Target, a BRO1 domain-containing protein from Ditylum brightwellii: MMYEMVMTLATLAIGKIGAASDARNIRDYPLAGRELKKAAGMVQCLAEEQLPQWVSHKSSSDTLGKDLPVEASIGFCEAFQILCLAVGQQMAVATVLAKPTVPNYSLLAKLCLGISEHMELFNSTMNSKAALEKEKIDSDFFTVIAFETQFHRALSLYFSARSLWDAHDFGVAIPMMK

Starting binder, a 77-residue minibinder: GKSESDEKLFKRLVAEADAEEIMKLVDSQKEELEKVIEARKKSKKKHSKEDDEIIENLAEAVDLVERLYKIRKKLLA

Predicted starting complex, target first:
């Protein structure tokens, strides 16, 4: 019973990743963000409630030596939640940028820095709390995360610089008068 | 397995999430930056160091973002 509930909730959370991908592919960034927030809530429930209850009731001899999916780990679910929140924030960045109006560059800088920090936290959480589960995941996944961490750090610098550019009004008015 | 398919899907989602929108903006703003630099050169007015630092920092950040974006394409190929 507890195993079936854990696996059902994990399957639903993974399904939300697929739904977010589908929404992103049609550029419905708000929908993609909502689906990622749902996934984050589901794996938070796993990490904080369902998995601790399962661990406290199961026999240590029943499952510890078996090929359990990575989703049966508290540490992995904590890391998974962090990454879902980071990607949800990527969808917020995309939402802002898709609008035809001038975006708030100071806000975008903060969002990108937060994304980078969440991806760093994802990596450190995988290493400290889910090292065994990390071995079951293709190293290319972590290479992509490490790159996206750097990319969003660079974007934070870009948007900070753009915010200062706008504050000095270099656009249409200032260059023409100078 | 199925878990591997989900892993690849998530990897692509992370990499593609906001990238298209970001690069559209950066590409368009690079052209605007180049126009402002040209206009400042033609004005012959003495420019403040603060203004020059802001322009230089933005140009450097655009260059860094573009270089990282090219690396991204290799990672996803």
């Amino acid at each position: 019973m507890m195993y079936e509930m854990v696996m059902t909730l994990a399957t639903l959370a993974i399904g939300k990743i697929g739904a977010a991908s589908d929404a992103r592919n049609i550029r419905d960034y708000p929908l993609a963000g909502r689906e990622l927030k749902k996934a984050a809530g589901m794996v938070q429930c796993l990490a904080e409630e369902q998995l601790p209850q399962w661990v406290s009731h199961k026999s240590s001899s029943d499952t510890l030596g078996k090929d359990l999916p990575v989703e049966a780990s508290i540490g992995f679910c904590e890391a998974f939640q962090i990454l879902c929140l980071a990607v949800g924030q990527q969808m917020a960045v995309a939402t802002v940028l898709a609008k035809p109006t001038v975006p708030n560059y100071s806000l975008l800088a903060k969002l990108c820095l937060g994304i980078s920090e969440h991806m760093e936290l994802f990596n450190s959480t995988m290493n400290s709390k889910a090292a065994l589960e990390k071995e079951k995941i293709d190293s290319d996944f972590f290479t992509v995360i490490a790159f996206e961490t750097q990319f969003h750090r660079a974007l934070s610098l870009y948007f900070s610089a753009r915010s200062l550019w706008d504050a000095h009004d270099f656009g249409v008015a200032i260059p023409m008068m100078k | 397995g199925k878990s591997e398919s989900d892993e690849k899907l998530f990897k692509r989602l992370v990499a593609e999430a906001d990238a298209e929108e970001i690069m559209k903006l950066v590409d368009s703003q690079k052209e605007e930056l180049e126009k402002v630099i040209e206009a400042r050169k033609k004005s012959k007015k003495k420019h403040s160091k603060e203004d020059d630092e802001i322009i230089e920092n933005l140009a450097e950040a655009v260059d860094l973002v573009e270089r990282l974006y090219k690396i991204r394409k290799k990672l996803l190929a």

The site is a long, mostly helical surface. The binder's first helix runs from the target's Phe80 and Phe141, past Gln90 and Arg24, to Tyr158 and Trp165. Its second helix returns along the target's Phe170, Tyr158, Phe151 and Phe147. All the structures and outcomes here are computer predictions, with nothing measured. Each mutant is built on and compared with the reference, the leading design at that point. Swapped residues always belong to the binder, and the partners they touch to the target.

V26K replaces a valine that rests against the target's Tyr158. Predicted binding is reduced. The lysine finds no lasting partner, which suggests that a compact hydrophobic group suits this ring better than a flexible, charged one.

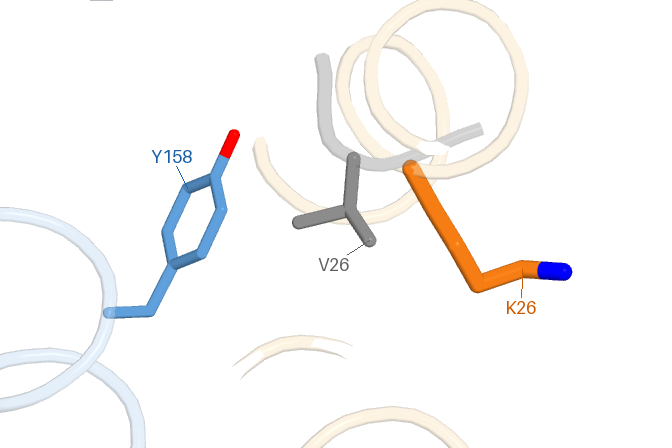
V26K beside Tyr158, with the old side chain in gray, the new one in orange and target residues in blue. These views use one predicted model apiece and draw its polar contacts as dashes; some don't hold up in repeat predictions, and the text doesn't count them.

In E7D/K11F/E32D, Glu7 starts against Ile137 and Asp138, bonding to the latter's backbone despite their like charges. Lys11 lies on Phe141 and Val144, and Glu32 grazes Arg162 and Trp165. Together the swaps are predicted to be harmless. Asp7 only brushes the target, Phe11 keeps the lysine's partners and adds Asp140, and Asp32 meets Val172. Either these positions are tolerant or the gains and losses cancel.

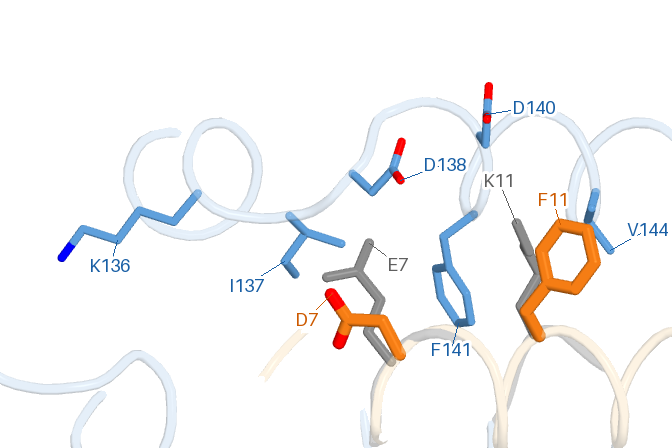
K11F and E7D near Ile137, Asp138, Asp140, Phe141 and Val144.

Q29F/E50Y/V65W puts aromatics in place of Gln29, which hydrogen-bonds to Tyr158 and Arg162, Glu50, which bonds to His168, and Val65, which touches Ala154 and Leu155. The combination is predicted to be harmful. Phe29 reaches Trp165 but cannot make the glutamine's bonds, Tyr50 touches His168 without bonding, and Trp65 trades Ala154 for Phe151. Lost hydrogen bonds or extra bulk could be responsible.

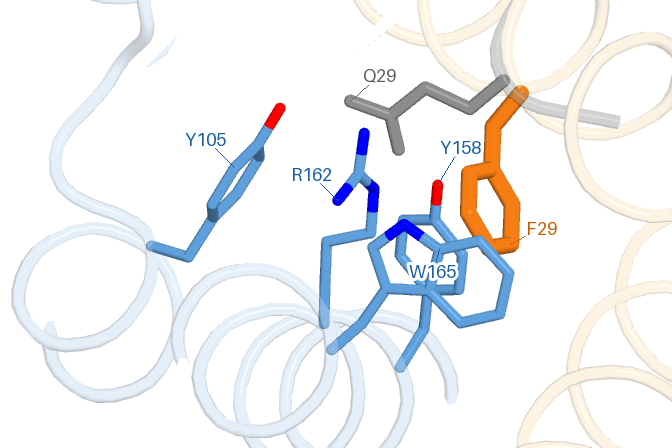
Q29F among Tyr105, Tyr158, Arg162 and Trp165.

D18M changes an aspartate that hydrogen-bonds to Gln90 and His152 and sits against Ala94. Predicted binding improves, and this mutant becomes the reference. Methionine gives up the bonds but touches all those residues, along with Val93. Burying a carboxylate means stripping away its water, so a flexible, nonpolar chain probably fills this partly hydrophobic spot at less cost.

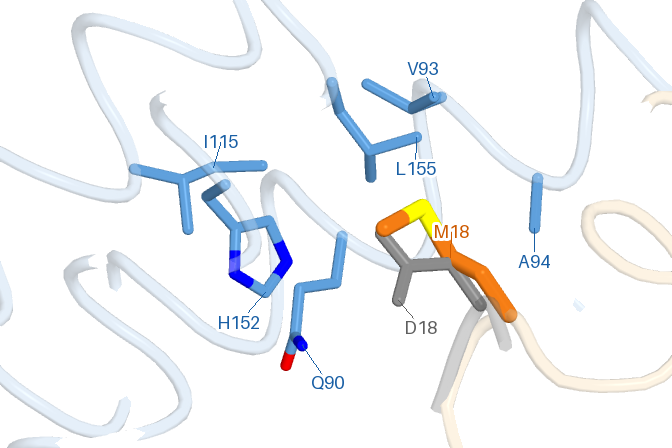
D18M with Gln90, Val93, Ala94 and His152.

Next is E20Y/I22W/V62W. Glu20 forms salt bridges with Arg24 and Arg27, Ile22 touches Leu155, and Val62 touches Tyr158. Predicted binding falls sharply. Tyr20 stays against Arg27 without the charge pairing, Trp22 adds Phe151, and Trp62 remains on Tyr158. The missing salt bridges are one plausible cause, and crowding by the tryptophans is another.

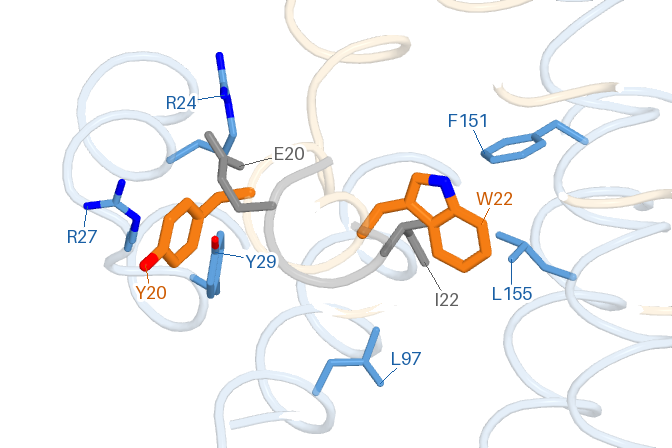
I22W and E20Y, with Arg24, Arg27, Phe151 and Leu155.

L13T/E16Q/D51E alters Leu13, which lies against Arg24 and Val87, Glu16, which makes a backbone hydrogen bond with Arg24, and Asp51, which touches Phe170. The set is predicted to be very harmful. Gln16 still bonds to Arg24 and Glu51 adds His168, but Thr13 hardly reaches Val87. Lost hydrophobic packing at position 13 is the likeliest explanation, though it is not tested alone.

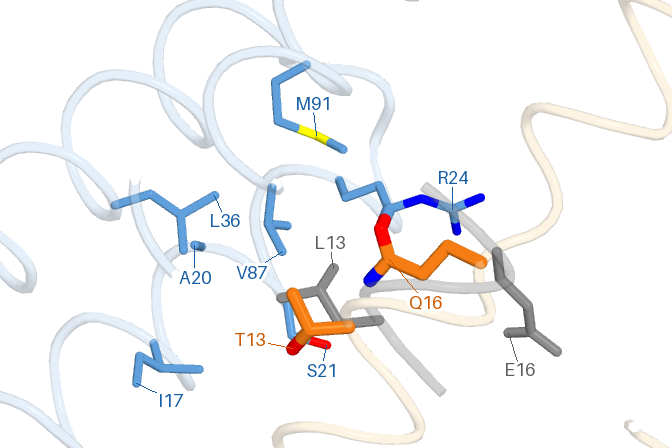
L13T and E16Q near Arg24, Val87 and Met91.

K11A trims a lysine that, in the current reference, pairs with Asp140 as well as touching Phe141 and Val144. Predicted binding is essentially unchanged. Alanine keeps the hydrophobic contacts, so the salt bridge seems to be worth little, as is common for exposed ion pairs.

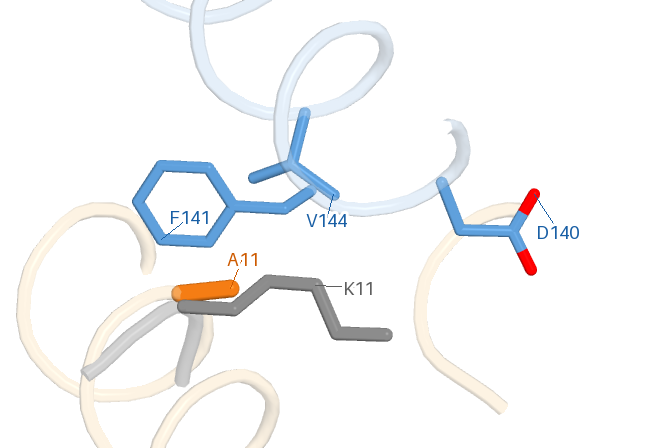
K11A beside Asp140, Phe141 and Val144.

E20D shortens the acid that pairs with Arg24 and Arg27. This swap is predicted to be harmless. Aspartate keeps the salt bridges, presumably because the long arginine side chains can adjust to meet it.

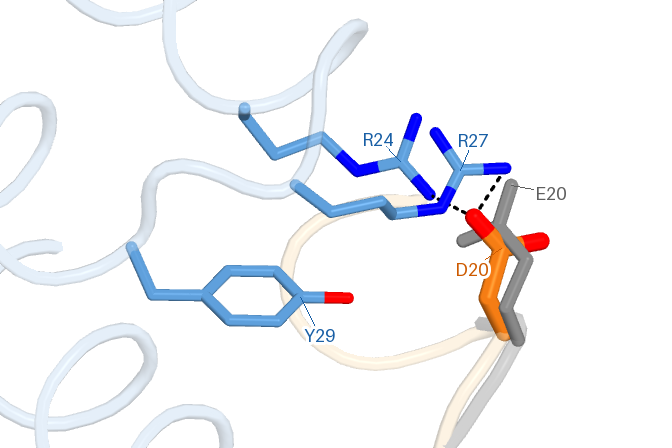
E20D facing Arg24, Arg27 and Tyr29.

M18S/I55A/A61Y removes the methionine from among Gln90, Val93, Ala94 and His152, and also changes Ile55, on Trp165 and Phe170, and Ala61, on Tyr158. Predicted binding is greatly reduced. Ser18 retains only Val93 and Ala94, Ala55 loses Phe170, and Tyr61 adds Ala161. The smaller side chains probably leave gaps, although the bulky tyrosine may share the blame.

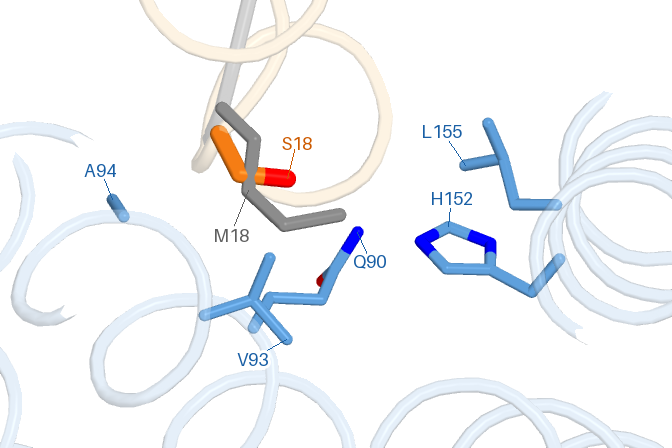
M18S with Gln90, Val93, Ala94 and His152.

M18T/I22V/K35A changes the same methionine, together with Ile22, which touches Leu155, and Lys35, which has no persistent partner. Here the swaps are predicted to be harmful. Val22 keeps Leu155 and Ala35 stays clear of the target, while Thr18 falls short of His152. Like the serine mutant, this suggests that position 18 needs reach, but neither isolates the effect.

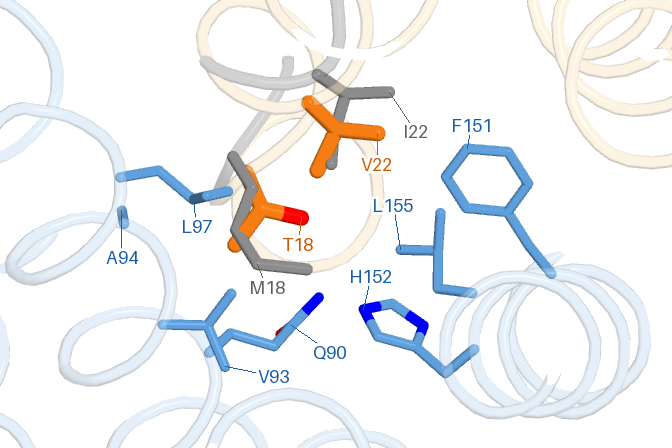
M18T and I22V near Gln90, Val93, Ala94, His152 and Leu155.

E50D shortens a glutamate that hydrogen-bonds to His168. Predicted binding stays about level. The aspartate loses regular contact with the target, so this bond at the edge of the site appears dispensable.

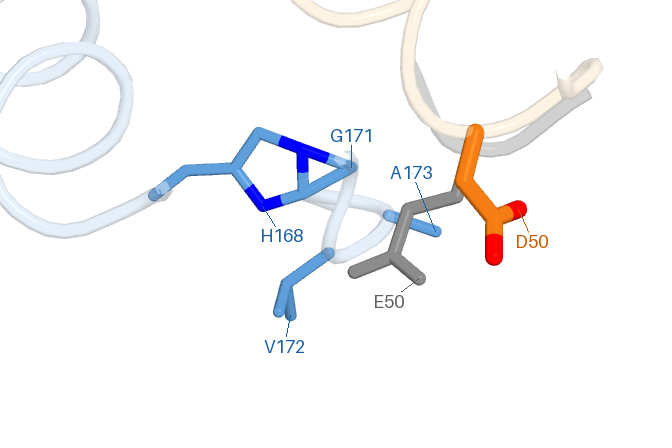
E50D near His168, Gly171 and Val172.

L13Y puts a ring in place of the leucine lying against Arg24 and Val87. On its own, it is predicted to be very harmful. Tyrosine keeps those partners and adds Ala20, Ser21, Leu36 and Met91, yet the binder's Glu16 loses its backbone bond to Arg24 and its Val14 loses the target's Ile145. The ring may be too large, displacing the helix as it wedges in. Touching more residues need not mean fitting better.

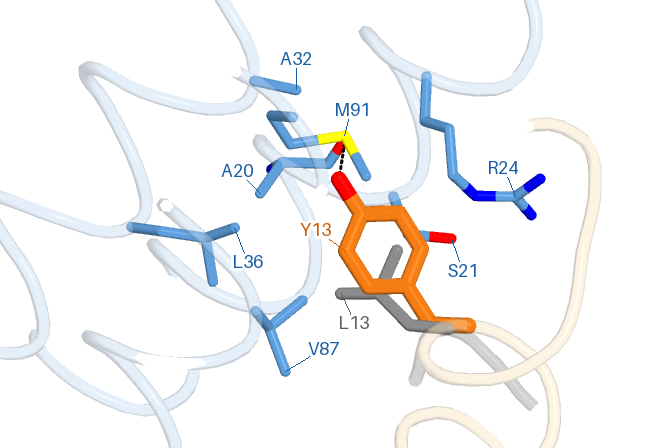
L13Y among Ala20, Ser21, Arg24, Leu36, Val87 and Met91.

L13Y/E21F/E32V combines that swap with changes to Glu21, which bonds to Tyr29 and touches Ala94, Leu97 and Ala98, and to Glu32, which now pairs with Arg162 and bonds to Trp165. Predicted binding drops steeply. The mutant cannot be placed reliably on the target, so its contacts are unknown. Tyr13 alone could account for a large loss, leaving the other swaps hard to judge.

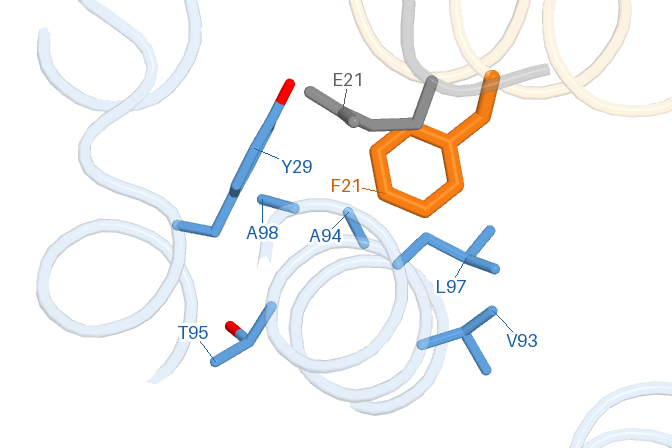
E21F laid onto the reference's pose, near Tyr29, Ala94, Leu97 and Ala98.

E7Y replaces the glutamate that touches Ile137 and bonds to the backbone of Asp138. The swap is predicted to be harmless, with no clear gain. Tyrosine instead meets Phe76, Phe80 and Phe141 and hydrogen-bonds to Glu71, apparently exchanging one set of interactions for another of similar value.

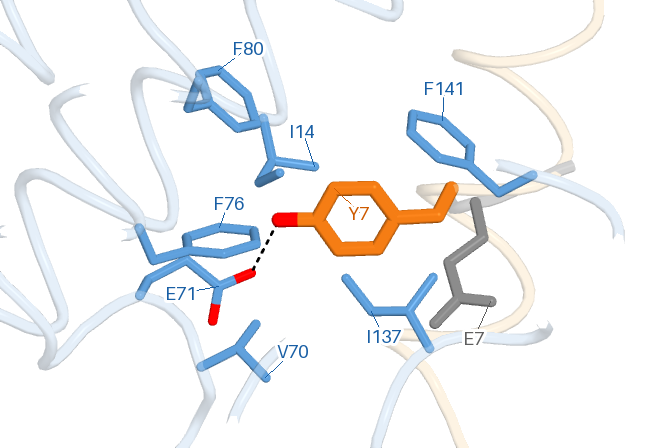
E7Y with Glu71, Phe76, Phe80, Ile137 and Phe141.

E7M/L25D/D51S changes that same glutamate, along with Leu25, which lies on Tyr158 and Phe159, and Asp51, on Phe170. The combination is predicted to be helpful and becomes the reference. Met7 settles against Phe76, Ile137 and Phe141, and Ser51 touches His168 as well as Phe170. Asp25 lies by Leu97, hydrogen-bonds to Tyr105 and Tyr158, and forms a salt bridge with Arg162, which no longer pairs with the binder's Glu32. This network is an attractive explanation, since hydroxyls and an arginine can satisfy a carboxylate, but no mutant separates its contribution from the others.

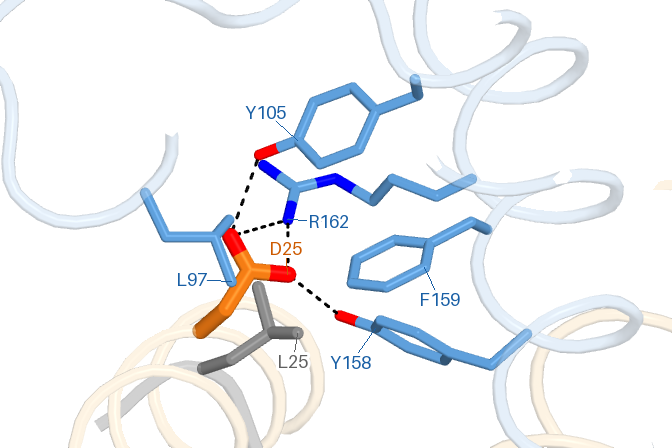
L25D among Leu97, Tyr105, Tyr158, Phe159 and Arg162.

The best design overall carries E7M/D18M/L25D/D51S. Its predicted binding is much improved over the start, and its interface is modelled with confidence.

Final binder: GKSESDMKLFKRLVAEAMAEEIMKDVDSQKEELEKVIEARKKSKKKHSKESDEIIENLAEAVDLVERLYKIRKKLLA

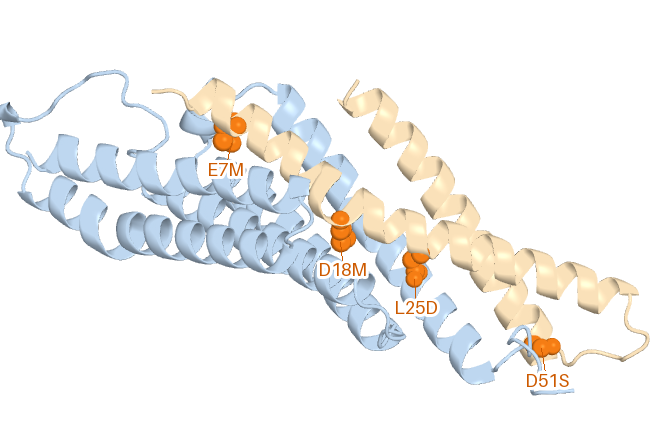
The final complex, with the target in pale blue, the binder in pale orange and the side chains that differ from the start as orange spheres.

For this target, the predictions favor a hydrophobic core of well-matched side chains, with polar groups where they have partners. The firmest evidence supports a long, nonpolar methionine at binder position 18, against the target's Val93, Ala94 and His152, leucine at 13, against Val87, and valine at 26, against Tyr158. Evidence from combined swaps points to an acid at 25 for the target's Tyr105, Tyr158 and Arg162, and an acid of either length at 20 for Arg24 and Arg27. The binder's Phe10, Ile54, Leu58 and Leu68 supply further modelled packing, though they are never varied. Positions 7, 11 and 50 look tolerant.

The predictions argue against tyrosine at 13 and lysine at 26. Less certainly, they disfavor short polar residues at 13 or 18, and loading several large aromatics into the interface at once.